# Antibody Fv designs against the sulfur carrier protein ThiS

The target is ThiS from Bacillota, a small sulfur carrier protein. The site spans a largely hydrophobic strand surface, neighboring loops and the glycine-rich C-terminal tail, with charged residues around its edge.

Target sequence: MVVEVRLYATLRRYTPTRPNGVITVEVPAGITVLDLVKKIEVDPTEIHLIMINGIGCELEKIICDGDRVGLFPPVGGG

Starting Fv: VH: EVKLQESGPSLVKPSQTLSLTCSVTGDSIDNSFWSWIRQFPGNRLEYMGFVYSERNAHYNPSLKSRISITRDTSKNQYYLDLNSVTTEDTAVYYCANLLMGYWGQGTTVTVSS VL: DIELTQSPATLSVTPGNSVSISCRASQSLEDSYGRNYLFWYQQKSHESPRLLIKYASTLESGIPSRFSGSGSGTDFTLSINSVETEDLAVYFCQQDRSLPFTFGGGTKLEIK

Modelled complex:
């Protein structure tokens, strides 16, 4: 399945070729946000807020095909 | 440094729409999420919502039917629209970036006939 | 919604003495990595809130070391050692463990 990930603020350093922080990721069905975060090699402890399609969620949330996942770093920007 | 500045009317009549602007300098608003928070007489703070993309925002469920938060990245501004106001909406309205810990100075809005 | 209950509502102190302010959450603010999504703000009269403490216990840059935070899960404390006259303010706890974000009702610190 395919999901869109948008990285914000200091997390954008993980996508230096994408200045808006937007990447498209192909992942197996039934995986969690945590699995996605590990796939894209972002340290899960650097994530403060997770938004999927306008709804806040936790790392254990199972993602669906076509989901748009926003990831925000800890308070204070780093 | 990042600065946030609220602007808009200080007096709004009941049943009208309250419209506020937050002007941001020192960073692109595309880089974060951006909030509206209000403070009632008696100090109580209420999170209203935030905007984080051209199509996505989160709203406090207590306001969901009345609130819209939007942004304009070309102006580096974001906006609050609160419909059908009553005197209970009288408050100080803050724009804030909770990721950075920055708040605007606040703007007092009175809803009165 | 996660409710935050602060106590006391008002606190009077002589400069040089220490105080503690309590914040209790209706649900745990702790994630699976042990991070507590509890923040403390100071608001002086006619000013916007100022962030003091991040993640229950991490002091924000530029905040005097007489401020400290402790606690985990549902029970949190802001401590001010050797209170100064400039500490006259209302203090709020705030959570962003879950949406909507919520604030405590505030604690007014008065200086004798």
């Amino acid at each position: 399945m395919v999901v869109e990930v948008r990285l914000y603020a200091t997390l954008r350093r993980y996508t230096p070729t994408r200045p808006n922080g937007v990447i498209t990721v192909e992942v197996p069905a039934g995986i969690t946000v945590l699995d996605l975060v590990k796939k894209i090699e972002v340290d899960p402890t650097e994530i403060h807020l997770i938004m999927i399609n306008g709804i806040g969620c936790e790392l254990e949330k199972i993602i669906c095909d076509g989901d748009r996942v926003g990831l925000f770093p800890p308070v204070g920007g780093g | 440094e990042v600065k946030l500045q609220e602007s808009g009317p200080s007096l709004v009549k009941p049943s009208q729409t309250l419209s506020l602007t937050c002007s941001v300098t020192g960073d692109s608003i595309d880089n974060s999420f951006w909030s509206w928070i209000r403070q009632f007489p008696g100090n109580r703070l209420e999170y209203m919502g935030f905007v984080y993309s051209e199509r996505n925002a989160h709203y406090n469920p207590s306001l969901k039917s009345r609130i819209s938060i939007t942004r304009d990245t070309s102006k580096n501004q974001y906006y609050l629209d609160l419909n059908s106001v009553t005197t209970e909406d009288t408050a100080v309205y803050y724009c804030a970036n909770l990721l950075m810990g920055y708040w605007g100075q606040g703007t007092t809005v009175t809803v009165s006939s | 919604d996660i409710e935050l209950t602060q106590s006391p509502a008002t606190l009077s102190v002589t400069p040089g003495n220490s105080v503690s302010i309590s914040c209790r959450a209706s649900q745990s603010l702790e994630d699976s990595y042990g991070r507590n999504y509890l923040f403390w703000y100071q608001q002086k009269s006619h000013e916007s809130p100022r962030l003091l403490i991040k993640y229950a216990s991490t002091l924000e840059s530029g905040i005097p070391s007489r401020f400290s935070g402790s606690g985990s899960g549902t029970d949190f404390t802001l401590s001010i050692n050797s209170v100064e006259t400039e500490d006259l303010a209302v203090y709020f706890c705030q959570q962003d463990r879950s949406l909507p974000f919520t604030f405590g009702g505030g604690t007014k610190l008065e200086i004798k």

The prefixes H: and L: mark the binder's heavy and light chains, each numbered sequentially; unprefixed residues belong to the target. All structures, and all verdicts on whether binding rises, falls or holds, are computed rather than measured.

## H:F33W and L:F39Y

The binder is altered by H:F33W and L:F39Y. H:Phe33 in CDR-H1 packs against Leu49 and Phe72, and L:Phe39 in CDR-L1 against His48 and Val75. The predicted grip is far looser than the starting design's, and no reliable pose emerges. Both replacements are larger and may crowd the interface, but their effects cannot be separated.

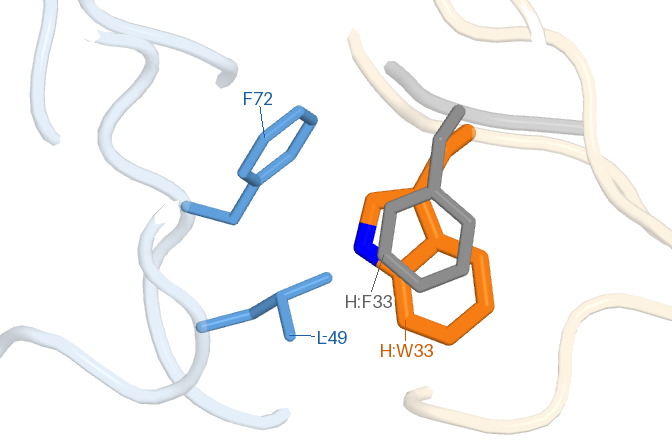
H:F33W beside Leu49 and Phe72, with the old side chain gray, the new one orange and target residues blue. These views use one predicted model apiece and draw its polar contacts as dashes; a bond that most other predictions lack is treated as absent in the text.

## L:Y33K and L:Y55R

L:Tyr33 in CDR-L1 rests on Pro44, Thr45 and Leu59. L:Tyr55 in CDR-L2 packs against His48, Pro74 and Val75, and hydrogen-bonds to His48 and the Val75 backbone. Computationally, the binder carrying L:Y33K and L:Y55R binds far less favorably than the starting design. Its placement is uncertain; flexible, charged side chains probably substitute poorly for rings on these mostly nonpolar patches.

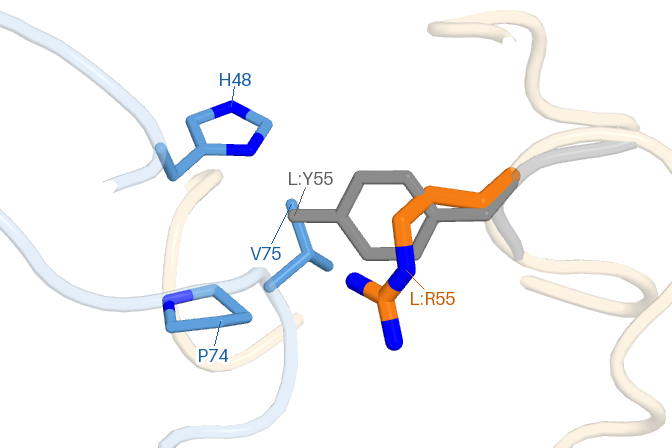
L:Y55R, laid onto the earlier design's pose, near His48, Pro74 and Val75.

## L:D96E

L:Asp96 in CDR-L3 packs against His48 and hydrogen-bonds to it. L:D96E is likely an improvement and becomes the running best. Glutamate makes the same contacts, so they do not explain the gain, though its extra methylene may allow better hydrogen-bond geometry.

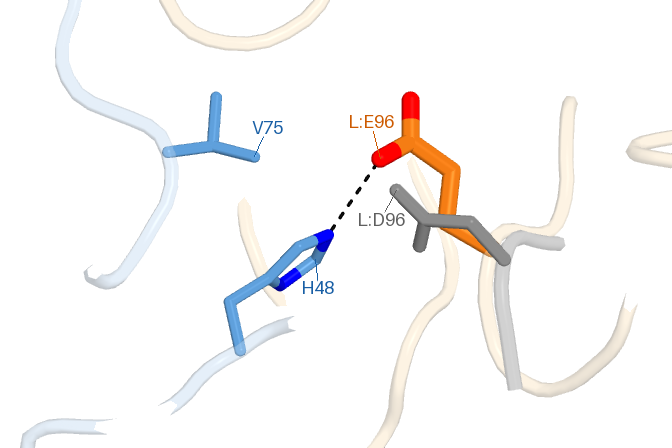
L:D96E with His48 and Val75.

## H:F33H and L:Y37K

H:Phe33 lies against Leu49 and Phe72, and L:Tyr37 in CDR-L1 against His48. With H:F33H and L:Y37K, the modelled hold tightens, and both are carried forward.

H:His33 keeps only the Phe72 contact. L:Lys37 packs against His48 and adds a hydrogen bond to its backbone, while L:Glu96 stops packing there. The new bond may outweigh the lost packing, but neither mutation can be credited alone.

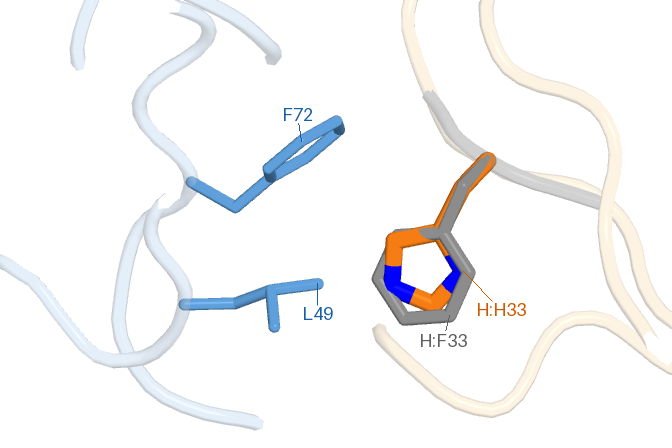
H:F33H beside Leu49 and Phe72.

## H:L99V and L:Y55D

H:Leu99 in CDR-H3 packs against Pro73 and makes a backbone-to-backbone hydrogen bond with Gly76; L:Tyr55 covers His48, Pro74 and Val75. Against the running best, H:L99V with L:Y55D likely loses heavily on binding. No trustworthy pose is found. Shortening both side chains may leave the target's tail unsupported.

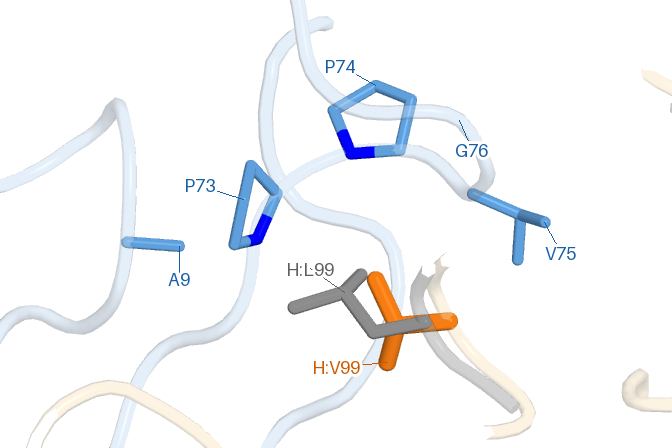
H:L99V, laid onto the earlier design's pose, near Pro73, Val75 and Gly76.

## H:H33M and L:K37Y

H:His33 touches Phe72, and L:Lys37 packs against His48 and bonds to its backbone. If H:H33M and L:K37Y are introduced, binding is predicted to weaken sharply.

H:Met33 contacts Leu49 instead, and the restored tyrosine packs without the backbone bond. H:Leu99 and L:Glu96 gain packing, but H:Phe50 loses Leu49 and H:Tyr52 loses Gly54. Earlier designs tolerate L:Tyr37, so methionine may be unsettling CDR-H2, though it is not tested alone.

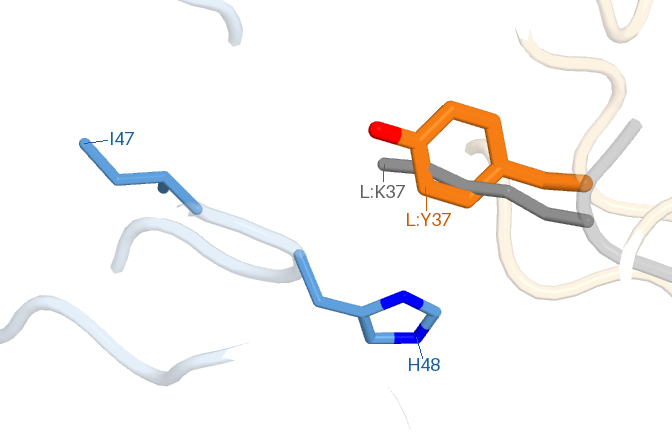
L:K37Y with Ile47 and His48.

## H:N56D

The binder is altered by H:N56D in CDR-H2, where asparagine only grazes Asn53, Gly54 and Arg68. Its predicted grip tightens, making this the running best.

H:Asp56 packs against Asn53 and forms a salt bridge with Arg68. Neighboring H:Arg55 now packs against Arg68 too, so the carboxylate probably also eases the repulsion between these arginines.

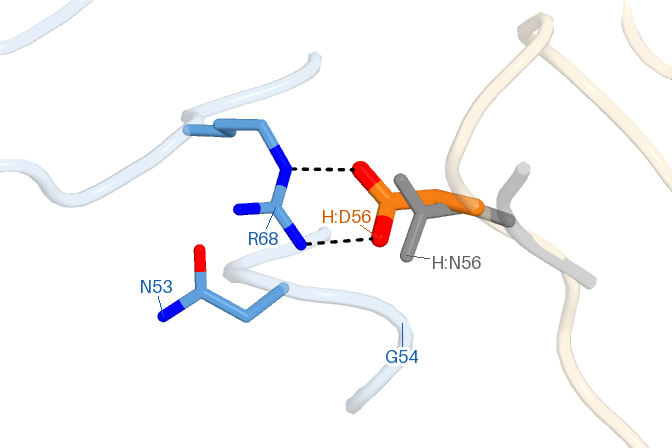
H:N56D with Asn53, Gly54 and Arg68.

## H:S32R

H:Ser32 in CDR-H1 has only slight contact with Tyr8 and Phe72. Computationally, the binder carrying H:S32R binds less favorably than the running best.

Arginine merely brushes Tyr8 and Ala9. H:Leu99 trades Pro73 for His48 and Val75, and L:Tyr55 stops packing against Val75. The long side chain seems to disturb the fit around the tail without finding a partner.

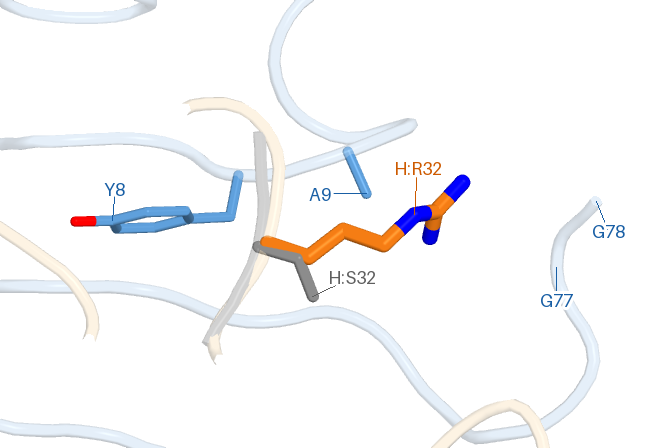
H:S32R near Tyr8, Ala9, Gly77 and Gly78.

## H:D30E and H:N31G

In CDR-H1, H:Asp30 forms salt bridges with Arg6 and Arg12, plus a backbone hydrogen bond to Arg12. H:Asn31 hydrogen-bonds to Arg12 and the Ala9 backbone. Together, H:D30E and H:N31G are likely a setback.

Glutamate only skims Tyr8, and glycine retains just the backbone-to-backbone bond with Ala9. Losing this polar network probably explains the decline; keeping the negative charge does not preserve it.

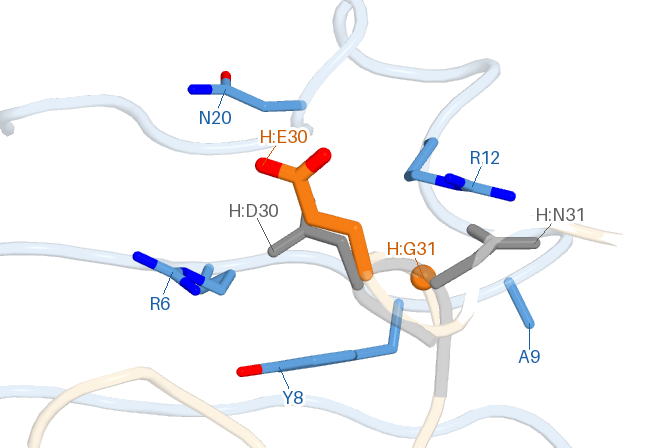
H:D30E and H:N31G with Arg6, Tyr8, Ala9 and Arg12.

## L:Y55N

L:Tyr55 supplies both packing and hydrogen bonds around His48, Pro74 and Val75. With L:Y55N, the computed hold loosens.

Asparagine hardly reaches His48, L:Phe39 stops packing against that histidine, and L:Glu96 loses its hydrogen bond to it. This single mutation suggests that the tyrosine also organizes its neighbors around His48.

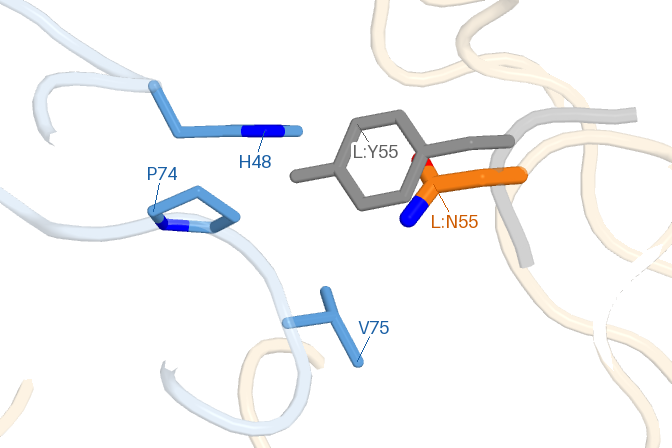
L:Y55N with His48, Pro74 and Val75.

## H:F50L

H:Phe50 in CDR-H2 packs against Leu49 and Met51. Against the running best, H:F50L likely ties on binding and is not kept. Leucine makes no consistent target contact, so the ring's packing appears to contribute little.

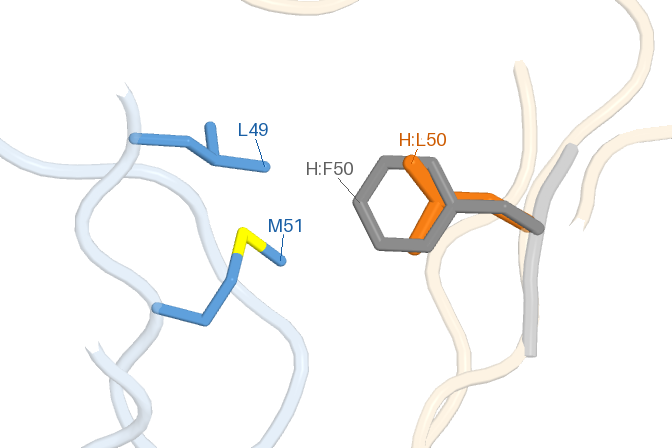
H:F50L beside Leu49 and Met51.

## L:F39W

L:Phe39 sits against His48 and Val75. If L:F39W is introduced, binding is expected to weaken.

Tryptophan keeps both contacts, but the backbone bond between H:Leu99 and Gly76 disappears. The larger ring may nudge the tail out of place, consistent with the earlier loss involving L:F39Y.

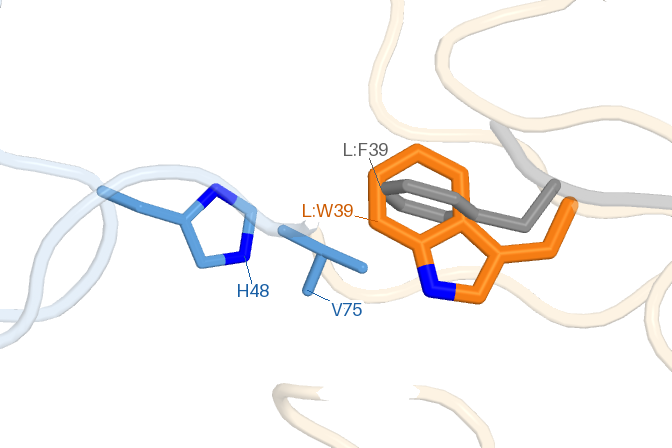
L:F39W with His48 and Val75.

## L:Y33F

The binder is altered by L:Y33F, removing the hydroxyl from the ring that meets Pro44, Thr45 and Leu59. Its predicted grip stays about the same, and the running best stands. Phenylalanine preserves these contacts, suggesting that the hydroxyl is dispensable.

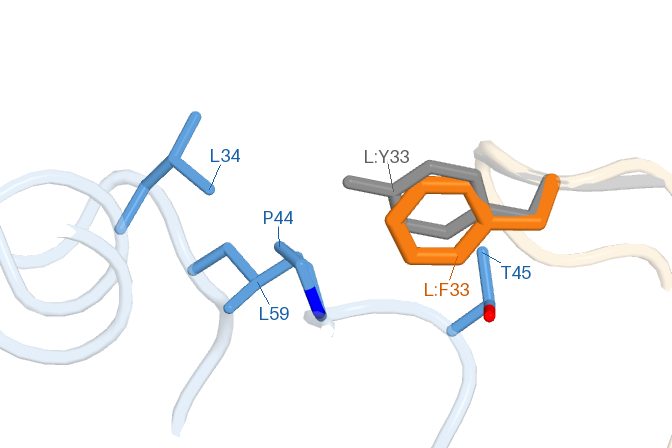
L:Y33F among Leu34, Pro44, Thr45 and Leu59.

## H:L98Y

H:Leu98 in CDR-H3 only lightly touches Val75. Computationally, the binder carrying H:L98Y binds far less favorably than the running best.

Tyrosine scarcely contacts His48 and Val75, while packing is lost between H:Leu99 and Pro73, H:Tyr52 and Gly54, and H:Asp56 and Asn53. Such scattered losses suggest that the added bulk shifts the heavy chain's seating.

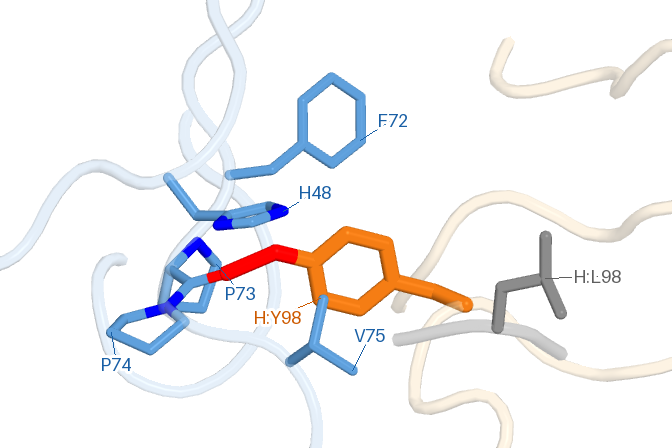
H:L98Y near His48, Phe72, Pro73 and Val75.

## L:K37R and L:Y55L

L:Lys37 engages His48 and its backbone, while L:Tyr55 spans His48, Pro74 and Val75. The combination of L:K37R and L:Y55L is likely a setback.

Arginine reproduces the lysine's contacts, but leucine only grazes His48, and L:Phe39 loses its packing there. The resemblance to L:Y55N makes the missing tyrosine the likelier cause.

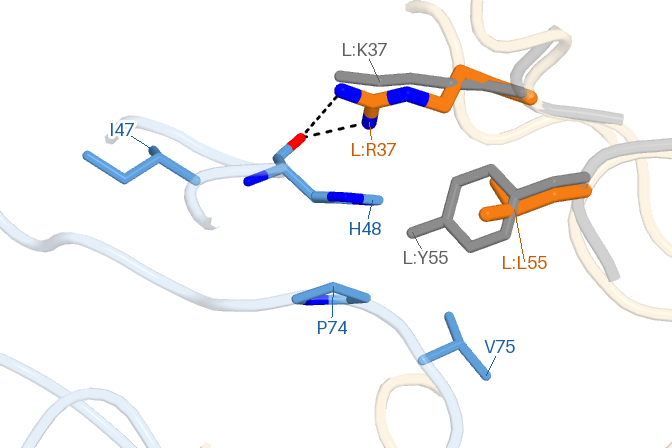
L:K37R and L:Y55L with Ile47, His48, Pro74 and Val75.

## The best design and what ThiS favors

The best design carries H:F33H, H:N56D, L:Y37K and L:D96E. It is predicted to bind far better than the starting Fv, with a confidently modelled interface.

Final Fv: VH: EVKLQESGPSLVKPSQTLSLTCSVTGDSIDNSHWSWIRQFPGNRLEYMGFVYSERDAHYNPSLKSRISITRDTSKNQYYLDLNSVTTEDTAVYYCANLLMGYWGQGTTVTVSS VL: DIELTQSPATLSVTPGNSVSISCRASQSLEDSYGRNKLFWYQQKSHESPRLLIKYASTLESGIPSRFSGSGSGTDFTLSINSVETEDLAVYFCQQERSLPFTFGGGTKLEIK

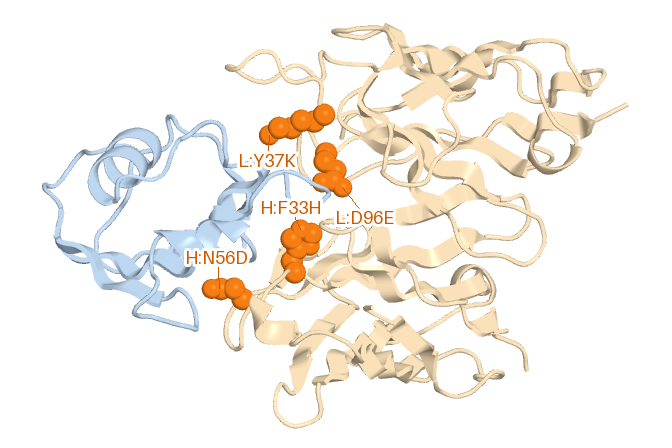
The whole final complex, with the target pale blue, the binder pale orange and side chains that differ from the start as orange spheres.

The predictions favor a close fit around His48 and the Pro73–Gly76 stretch. L:Tyr55 provides a ring that also hydrogen-bonds, L:Phe39 a ring of modest size, and L:Glu96 a longer acid for His48. H:Leu99 holds the tail through packing and its backbone. L:Lys37, reaching the His48 backbone, and H:His33, against Phe72, are supported as a pair.

Around the edge, the models favor short acids facing the target's arginines: H:Asp56 for Arg68, and H:Asp30, alongside H:Asn31, for Arg6 and Arg12. Either tyrosine or phenylalanine suits L:33, and H:50 tolerates leucine.

The predictions argue against extra bulk at H:32, H:98 and L:39, and against replacing L:Tyr55 with a nonaromatic residue. Even positions that make little contact can carry a large predicted cost when enlarged, apparently by displacing their neighbors.